Biochemist: What is the target?

Structural biologist: The phage PhiH1 repressor protein, from a virus of a salt-loving archaeon; the chain shown may be one domain of it.
Target sequence: MSNSSNGPDEPEMHRQVSWMVAADALILEFLYSTRDRRGRPAIQTPRTIHLNTGYSRQHASGRCKVLVEYGLVEQTGEGEYRLTDFGEQVMADEIPLEELDELEPTDDQDVDEE

Biochemist: The binder is an antibody Fv, with a heavy chain (HC) and a light chain (LC), each numbered sequentially.
Starting sequences: VH: QVQLVQSGAEVKKPGSSVKVSCKASGYTFTYFWMHWVRQAPGQGLEWIGYINPKRGTAEYNQKFKDKATITADESTNTAYMELSSLRSEDTAVYYCARLYRALDYWGQGTLVTVSS VL: DIQMTQSPSTLSASVGDRVTITCSASSSSTSLHWYQQKPGKAPKLLIYTVSKLASGVPARFSGSGSGTEFTLTISSLQPDDFATYYCHQSYDGRHTFGQGTKVEVK

This is the structural model for those sequences.
């Protein structure tokens, strides 16, 4: 049963992290809960994400790329994604949601030393 | 501000063991995995392993699985790495480093010298 | 294990030069990072996730690449940039550093 801070059918995480959308939380939960033989995060595709979250393949693909830019997901090939070690830290509730909210914009060069 | 302060240099004889400490401050110790990396004199960086300090679980580079034991003490915000059965080729600077996307903060390094 | 090869191993350059260092990995992953190390000091994170600058890193540093081939570029070398550079990849829970590239004064 979801905690009281979640909407009826949405995870709590995206409501506490300003750059997240609802799809991100479900994608991360799916990536976290699926494991290979060694207990490491399994590689997934937009198709498997669609089948297991209901979000379109195009939307899943776009959000996976955003999650790569934030360092939570890694791309291992064309259309191939899995959690990074940092992503595992987040999903295991080891990093507080406030730290995620403070993640820097991914494509901006942050290089002005003035 | 995040700081990782390591124990001082060690000189050891072959066959002995050493335990290097890494005390964290300026952040919540259990929120971030702690890695260990070594650098032999004049050589590059070599990954040893990491610990999840909240769960106390460690993962190792296969090369070091029978050499290194990584632990953490949540009550003192300190990670440890013990090296056993020391040999001269274990002479290196040993670093701890925190994982936040990448290895964003590093300790100052601990020189372990193994000589007869 | 992951194999990482940096090229070149040593590079002689002058202030103002454009410097390019490459890293070739045996595995494909966007979990690839770059570090700078000066003698007697711990490594310092420069770039994470292929191309993202770490906080406080000057704009003359940039990273690029995909698949198994990655590049660190210094657009105009400064005196502070003479150092050794390492790439680092995580793949499937394993971590590997390249052998390093020493950038030294010509």
């Amino acid at each position: 049963m979801s905690n009281s801070s979640n909407g009826p059918d949405e995870p709590e995480m995206h409501r506490q992290v300003s750059w997240m959308v609802a799809a991100d939380a479900l994608i991360l939960e799916f990536l976290y809960s699926t494991r290979d033989r060694r207990g490491r995060p399994a590689i997934q595709t937009p198709r498997t994400i669609h089948l297991n979250t209901g979000y379109s393949r195009q939307h899943a693909s776009g959000r996976c790329k955003v999650l790569v830019e934030y360092g939570l997901v890694e791309q291992t090939g064309e259309g191939e994604y899995r959690l990074t070690d940092f992503g595992e830290q987040v999903m295991a509730d080891e990093i507080p949601l406030e730290e995620l909210d403070e993640l820097e914009p991914t494509d901006d060069q942050d290089v002005d030393e003035e | 501000q995040v700081q990782l302060v390591q124990s001082g240099a060690e000189v050891k004889k072959p066959g002995s063991s050493v335990k290097v400490s890494c005390k964290a401050s300026g952040y919540t110790f259990t929120y971030f995995w702690m890695h260990w990396v070594r650098q032999a004199p004049g050589q590059g960086l070599e990954w040893i392993g990491y610990i999840n300090p909240k769960r106390g679980t460690a993962e190792y580079n296969q090369k070091f699985k029978d050499k290194a034991t990584i632990t953490a003490d949540e009550s003192t915000n300190t990670a440890y790495m013990e090296l056993s059965s020391l040999r001269s080729e274990d002479t290196a600077v040993y670093y701890c480093a925190r994982l936040y996307r990448a290895l964003d903060y590093w300790g100052q390094g601990t020189l372990v010298t193994v000589s007869s | 294990d992951i194999q990482m090869t940096q090229s070149p191993s040593t590079l002689s350059a002058s202030v103002g030069d454009r410097v390019t260092i490459t890293c070739s990995a045996s595995s494909s992953s966007t979990s690839l990072h770059w570090y700078q190390q000066k003698p007697g000091k711990a490594p310092k994170l420069l770039i994470y996730t292929v191309s993202k600058l770490a906080s406080g890193v000057p704009a003359r540093f940039s990273g690029s690449g995909s698949g198994t081939e990655f590049t660190l570029t210094i657009s105009s070398l400064q005196p502070d940039d003479f150092a050794t550079y390492y790439c680092h990849q995580s793949y499937d829970g394993r971590h590997t550093f390249g052998q390093g590239t020493k950038v030294e004064v010509k």
What does the site look like?

Structural biologist: Mostly helix and loop, and rich in acid. E94, E99 and D85 face HC, while E69, E74 and D107 lie towards LC. R38, R40 and R82 form a basic patch, and F86, I95 and L103 offer greasy surface. All structures and binding outcomes here are computed; nothing has been measured. Each mutant is compared with the template, meaning the best design so far.

Biochemist: Take LC T49→D. T49 packs against target V68. Which is predicted to bind more strongly, mutant or template?

Structural biologist: The template, by a wide margin in the predictions. The mutant gives no reliable pose, so its contacts can't be read. Probably a charged acid suits neither greasy V68 nor the acidic surroundings. The template stays.

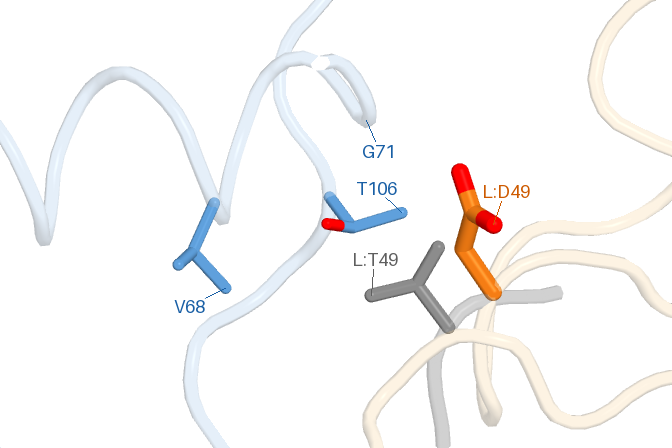
LC T49→D near target V68, G71 and T106, with the old side chain in gray, the new one in orange and the target's residues in blue. These views use one predicted model apiece and draw its polar contacts as dashes; the text follows the consensus of the predictions, so the two can differ.

Biochemist: Now LC S31→A/K52→N/G93→F. S31 hydrogen-bonds to E74, K52 packs on E69 and T106, and G93 sits near R40 and D85. True or false: this mutant is predicted to outperform the template?

Structural biologist: False; it is predicted to do far worse, again without a dependable pose. Losing K52's positive charge beside E69 may hurt, but three changes came together and none can be singled out. The template is unchanged.

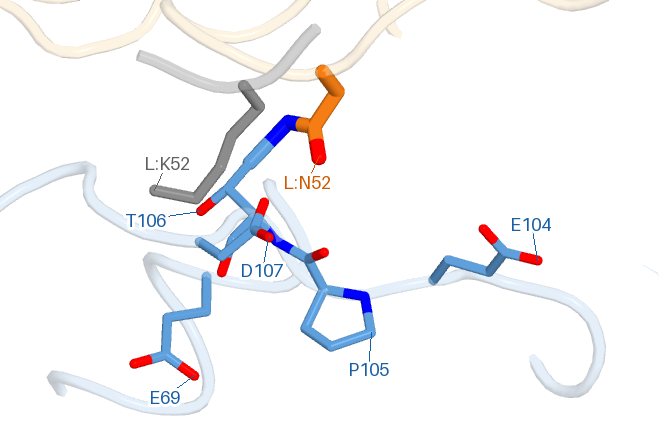
LC K52→N, with target E69, E104, P105, T106 and D107.

Biochemist: HC R55→E/Y100→F. R55 has a salt bridge with E94. Y100 packs on F86 and L103 and hydrogen-bonds to the backbone of E99. Would this mutant lose grip on the target?

Structural biologist: No, the predicted grip stays about the same, so the template stays too. E55 now sits near E94, like charge facing like. F100 keeps F86 and L103 and adds I95, but loses the hydrogen bond. The contacts alone don't explain why that costs so little.

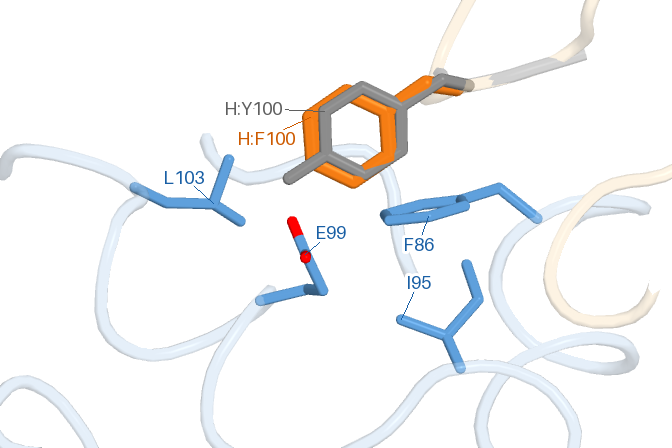
HC Y100→F, with target F86, I95, E99 and L103.

Biochemist: HC Y100→A, alone, would remove that same tyrosine's packing and hydrogen bond. Which is predicted to be the stronger binder?

Structural biologist: The mutant, and it becomes the template. A100 only comes near F86. R101 next door gains packing on G71, yet HC W33 and N52 lose hydrogen bonds to E94, and LC D92 loses its packing on R82. On contacts this looks like a net loss, so the predicted gain is unexplained.

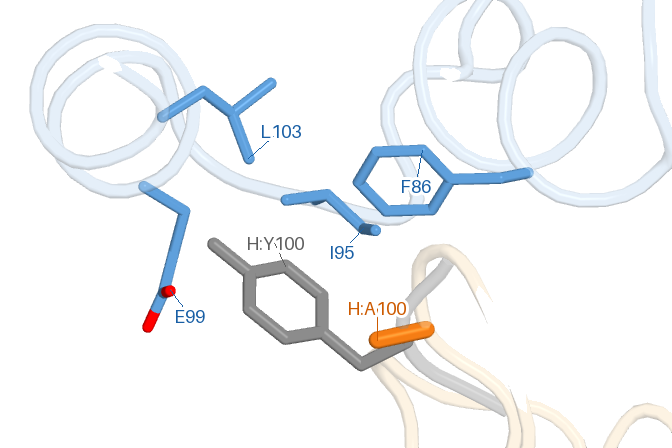
HC Y100→A, with target F86, I95, E99 and L103.

Biochemist: With A100 in place, try HC Y31→H with LC S31→K/Y48→N. HC Y31 packs on E94 and P96, LC S31 hydrogen-bonds to E74, and LC Y48 lies near E69. True or false: it is predicted to beat the template?

Structural biologist: False; it is predicted to be much weaker, with no trustworthy pose. A lysine near E74 looks reasonable on charge, so the result is puzzling, and the three changes can't be separated. The template holds.

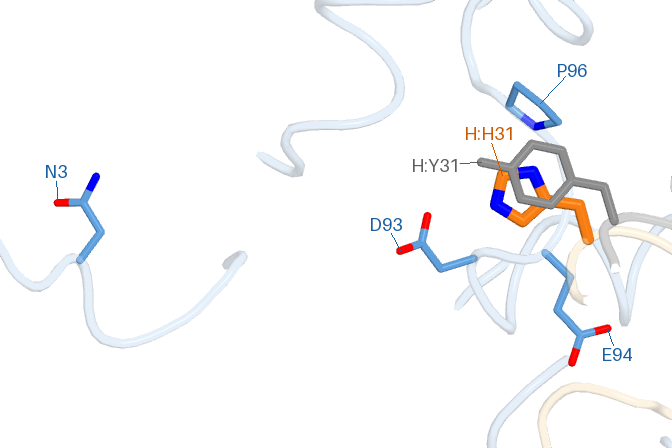
HC Y31→H, with target N3, D93, E94 and P96.

Biochemist: HC Y31→F with LC Y91→M/D92→K. HC Y31 still packs on E94 and P96, LC Y91 packs on T76, and LC D92 has salt bridges with R38 and R82. Does the grip loosen?

Structural biologist: Yes, the predicted grip loosens, and the template stays. F31 keeps both of its contacts, but M91 loses its packing and K92 now sits against R82. HC W33 and N52 regain hydrogen bonds to E94, evidently not enough. The charge reversal at 92 is a likely cause, though Y91→M may share the blame.

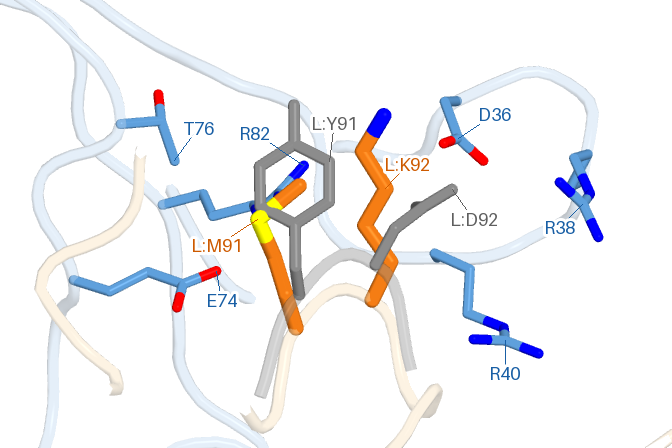
LC D92→K and Y91→M, with target D36, R38, R40, E74, T76 and R82.

Biochemist: LC L53→Y/S55→Y/H95→Y. L53 and S55 have no steady contact, and H95 hydrogen-bonds to D85. How does this mutant rank against the template?

Structural biologist: It is predicted to bind more strongly, so all three tyrosines carry forward. Y53 packs on Q109 and pairs backbone to backbone with T106. Y95 keeps the bond to D85, and Y55 finds nothing steady. The larger ring at 53 may help, but this trio doesn't prove it.

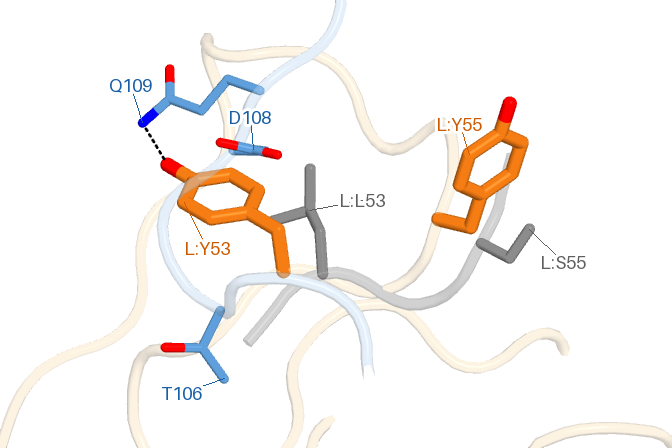
LC L53→Y and S55→Y, with target T106, D108 and Q109.

Biochemist: Then LC Y53→L/S90→A tests part of that. It puts Y53's contacts with T106 and Q109 at risk, while S90 merely sits near E74. True or false: it is predicted to outperform the template?

Structural biologist: False; the two are predicted to tie, and the template stays. L53 has no steady contact, and K52 loses its salt bridge with E69, while HC F32 gains packing on I95. That gain may offset the losses. Y53 looks less essential than its contacts suggest.

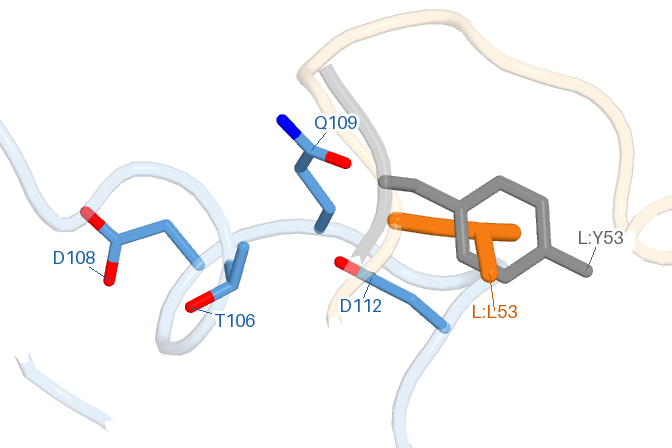
LC Y53→L, with target T106, D108, Q109 and D112.

Biochemist: HC R101→E, alone. R101 packs on Y70, G71, F86 and L103. Would the mutant lose grip?

Structural biologist: Yes, its predicted grip loosens, so R101 stays. E101 keeps G71 and F86 but loses Y70 and L103, and LC Y53 loses its backbone pairing with T106. New packing by HC Y31, W33 and K54 doesn't make up for it. A shorter, acidic side chain probably suits this acid-rich surface poorly.

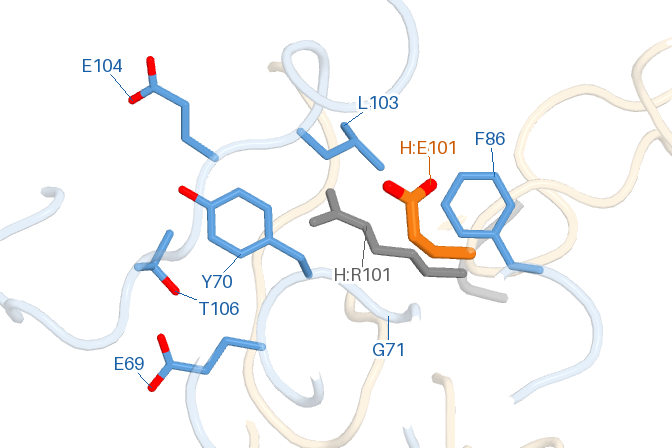
HC R101→E, with target E69, Y70, G71, F86, L103, E104 and T106.

Biochemist: LC Y48→F/Y53→L. Y48 sits near E69, E104 and T106, and Y53 touches T106 and Q109 as before. Which is predicted to bind more strongly?

Structural biologist: Neither; they look equivalent in the predictions, and the template stays. F48 remains near E69 only, L53 again has no steady contact, and HC R101 loses Y70. HC F32 gains I95, which may compensate. Leucine at 53 is tolerated here too.

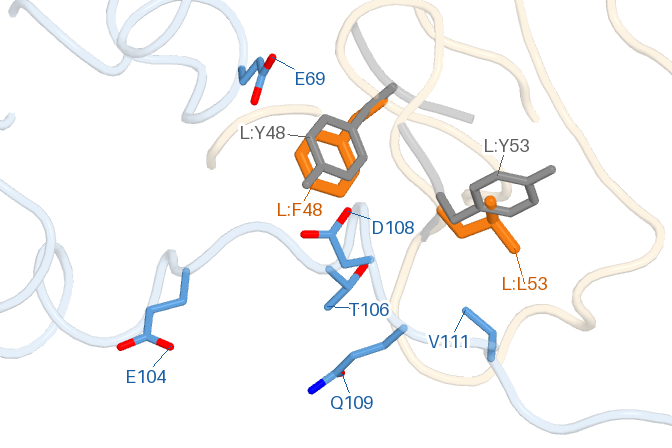
LC Y53→L and Y48→F, with target E69, E104, T106, D108, Q109 and V111.

Biochemist: HC T30→H/F32→W. T30 is near E94, and F32 is near F86, Q89 and E99, neither firmly engaged. True or false: a predicted improvement?

Structural biologist: False; a predicted tie, with no change of template. W32 packs on F86, I95 and E99, and HC Y31 picks up E94 and I95, while H30 touches nothing steadily. The contacts don't show why so much added packing brings no gain.

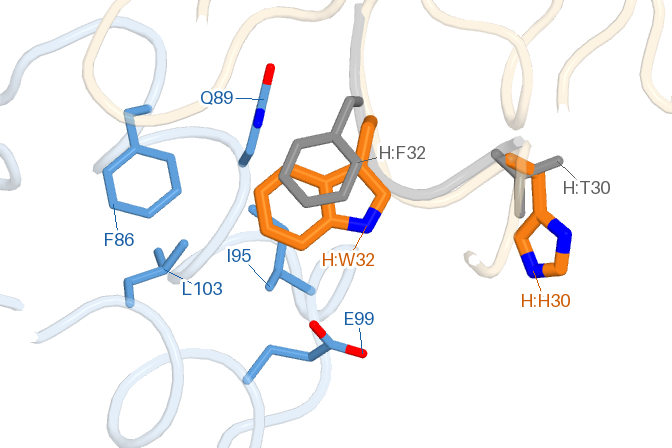
HC F32→W and T30→H, with target F86, Q89, I95, E99 and L103.

Biochemist: LC S31→N/R94→I. S31 hydrogen-bonds to E74. R94 has no steady contact, though in the starting design it sits near R38. Would this mutant lose grip?

Structural biologist: No, its predicted grip tightens, and both changes enter the template. N31 packs on E74 instead of hydrogen-bonding, and I94 has no steady contact. Removing a positive charge from the neighbourhood of R38 may help, but the pair isn't separated.

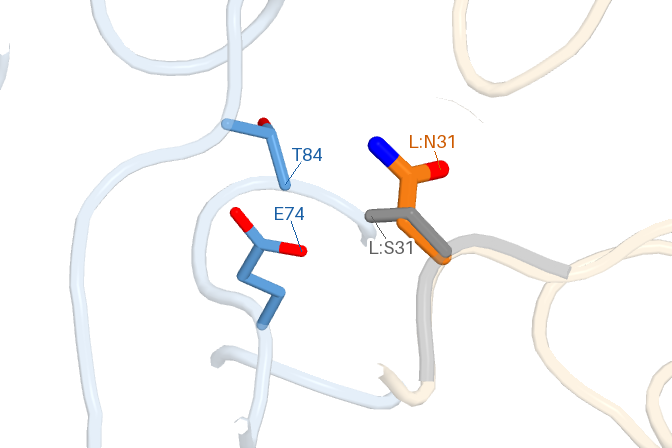
LC S31→N, with target E74 and T84.

Biochemist: HC Y31→F with LC S28→L/G93→E. HC Y31 packs on P96 and E99, and its backbone bonds to Q89. LC S28 hydrogen-bonds to the backbone of T76, and G93 lies near R40 and D85. How does it rank?

Structural biologist: Far below the template in the predictions, so nothing is carried over. F31 keeps its packing but not the backbone bond, and L28 loses its hydrogen bond. E93 gains a salt bridge with R40 but crowds D85 and E88, and that repulsion may outweigh it. The changes remain entangled.

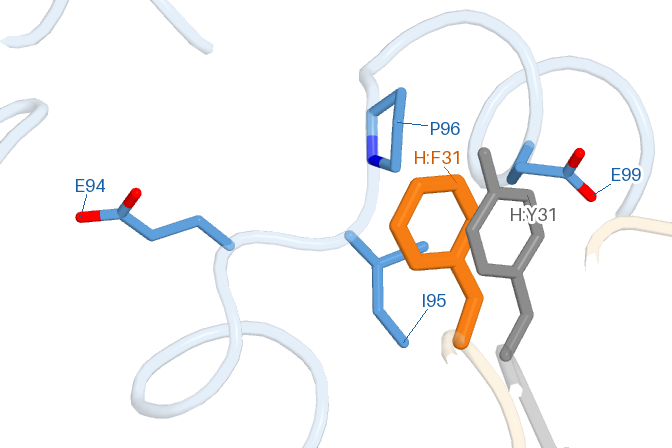
HC Y31→F, with target E94, I95, P96 and E99.

Biochemist: Reverse the charge, then: LC S28→G/G93→K, with the same S28 bond to T76 at stake. True or false: it is predicted to outperform the template?

Structural biologist: False; it is predicted to be weaker, and the template stays. K93 does form salt bridges with D85 and E88. But G28 can't replace the serine's hydrogen bond, N31 loses its packing on E74, and D92 trades R38 for R40. Those losses may outweigh the new bridges.

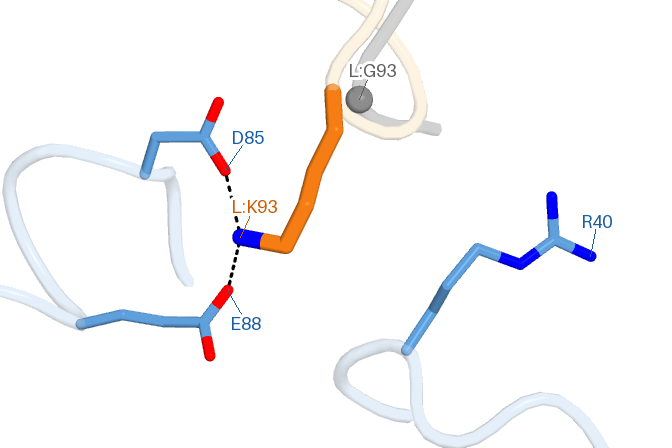
LC G93→K, with target R40, D85 and E88.

Biochemist: HC A100→Y with LC Y48→N/Y53→M. A100 only skims F86, Y48 lies near E69 and E104, and Y53 packs on Q109. Would the grip loosen?

Structural biologist: Yes, markedly, by prediction, so A100 stays. Y100 recovers F86, L103 and the bond to the backbone of E99, yet N48 and M53 hold nothing steadily and N31 loses E74. The drop fits the earlier gain from Y100→A, but the companions may contribute.

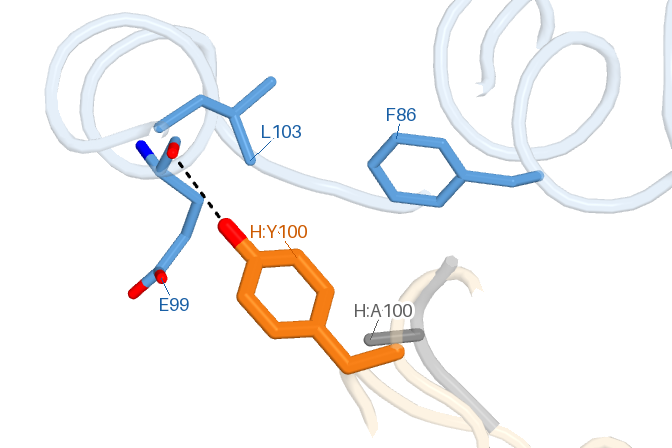
HC A100→Y, with target F86, E99 and L103.

Biochemist: LC Y91→L, alone. Y91 now packs on R82. Which is predicted to be stronger?

Structural biologist: The template, which therefore stays. L91 only grazes R82, and HC R55 loses its packing on E94. Leucine lacks the aromatic ring that probably suits the arginine.

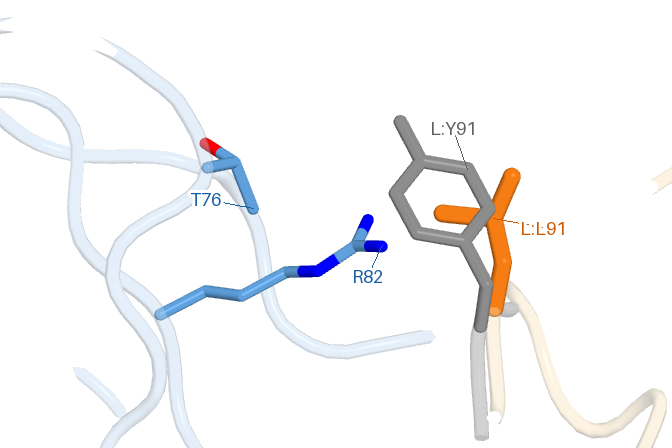
LC Y91→L, with target T76 and R82.

Biochemist: HC L99→R with LC D92→G. L99 has no steady contact in this template, while D92 has salt bridges with R38 and R82. True or false: a predicted gain?

Structural biologist: False; it is predicted to fall far short, with no dependable pose, and the template is kept. Glycine has no charge to offer the two arginines, a plausible cause, but L99→R can't be cleared.

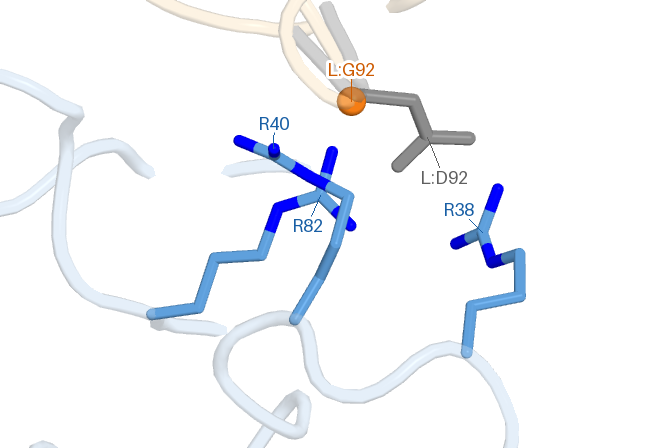
LC D92→G, laid onto the earlier design's pose, with target R38, R40 and R82.

Biochemist: HC F32→Y/K54→N. F32 packs on I95. K54 packs on E94 and hydrogen-bonds to the backbone of D93. Does this mutant lose grip?

Structural biologist: No, the predicted grip is about the same, and the template stands. Y32 hydrogen-bonds to E99 and packs on E99 and L103, while N54 only approaches E94 and LC Y91 loses R82. Gains and losses may cancel.

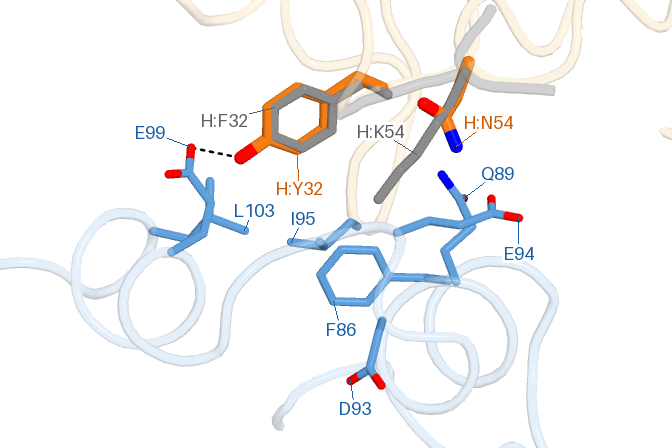
HC F32→Y and K54→N, with target F86, Q89, D93, E94, I95, E99 and L103.

Biochemist: So which design ends up on top?

Structural biologist: The one carrying HC Y100→A and LC S31→N/L53→Y/S55→Y/R94→I/H95→Y. It is predicted to bind far more strongly than the start.
Final sequences: VH: QVQLVQSGAEVKKPGSSVKVSCKASGYTFTYFWMHWVRQAPGQGLEWIGYINPKRGTAEYNQKFKDKATITADESTNTAYMELSSLRSEDTAVYYCARLARALDYWGQGTLVTVSS VL: DIQMTQSPSTLSASVGDRVTITCSASSSSTNLHWYQQKPGKAPKLLIYTVSKYAYGVPARFSGSGSGTEFTLTISSLQPDDFATYYCHQSYDGIYTFGQGTKVEVK

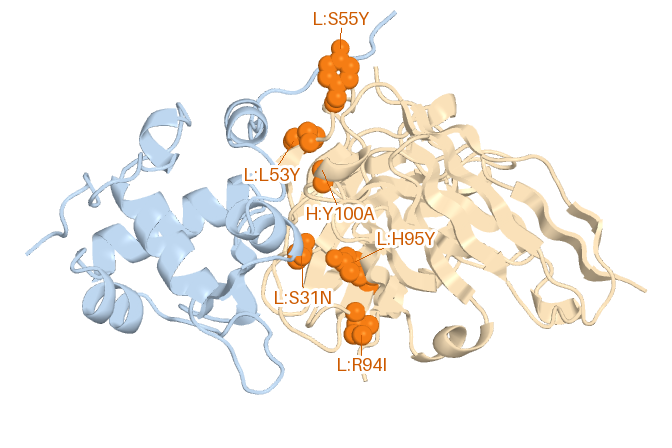
The whole final complex, with the target in pale blue, the binder in pale orange and the side chains that differ from the start as orange spheres.

Biochemist: What does this target want from a binder?

Structural biologist: On LC, the predictions favor an aromatic Y91 against R82, and probably an acid at 92 for R38 and R82. They also favor a small, uncharged residue at 49, beside V68. S28, K52 and G93 look worth keeping, but their replacements were only tried in groups. Position 53 accepts tyrosine or leucine.

On HC, they favor R101 over glutamate and a small residue at 100. Position 32 seems to accept F, W or Y. Y31 is unresolved, because phenylalanine there only appeared alongside other changes.

Above all, avoid placing new acids against this acidic surface: T49→D and R101→E each lowered predicted binding alone. R55→E is a caution against making that absolute, since it tied alongside Y100→F. And don't just count contacts: Y100→A loses several and is still predicted to bind better.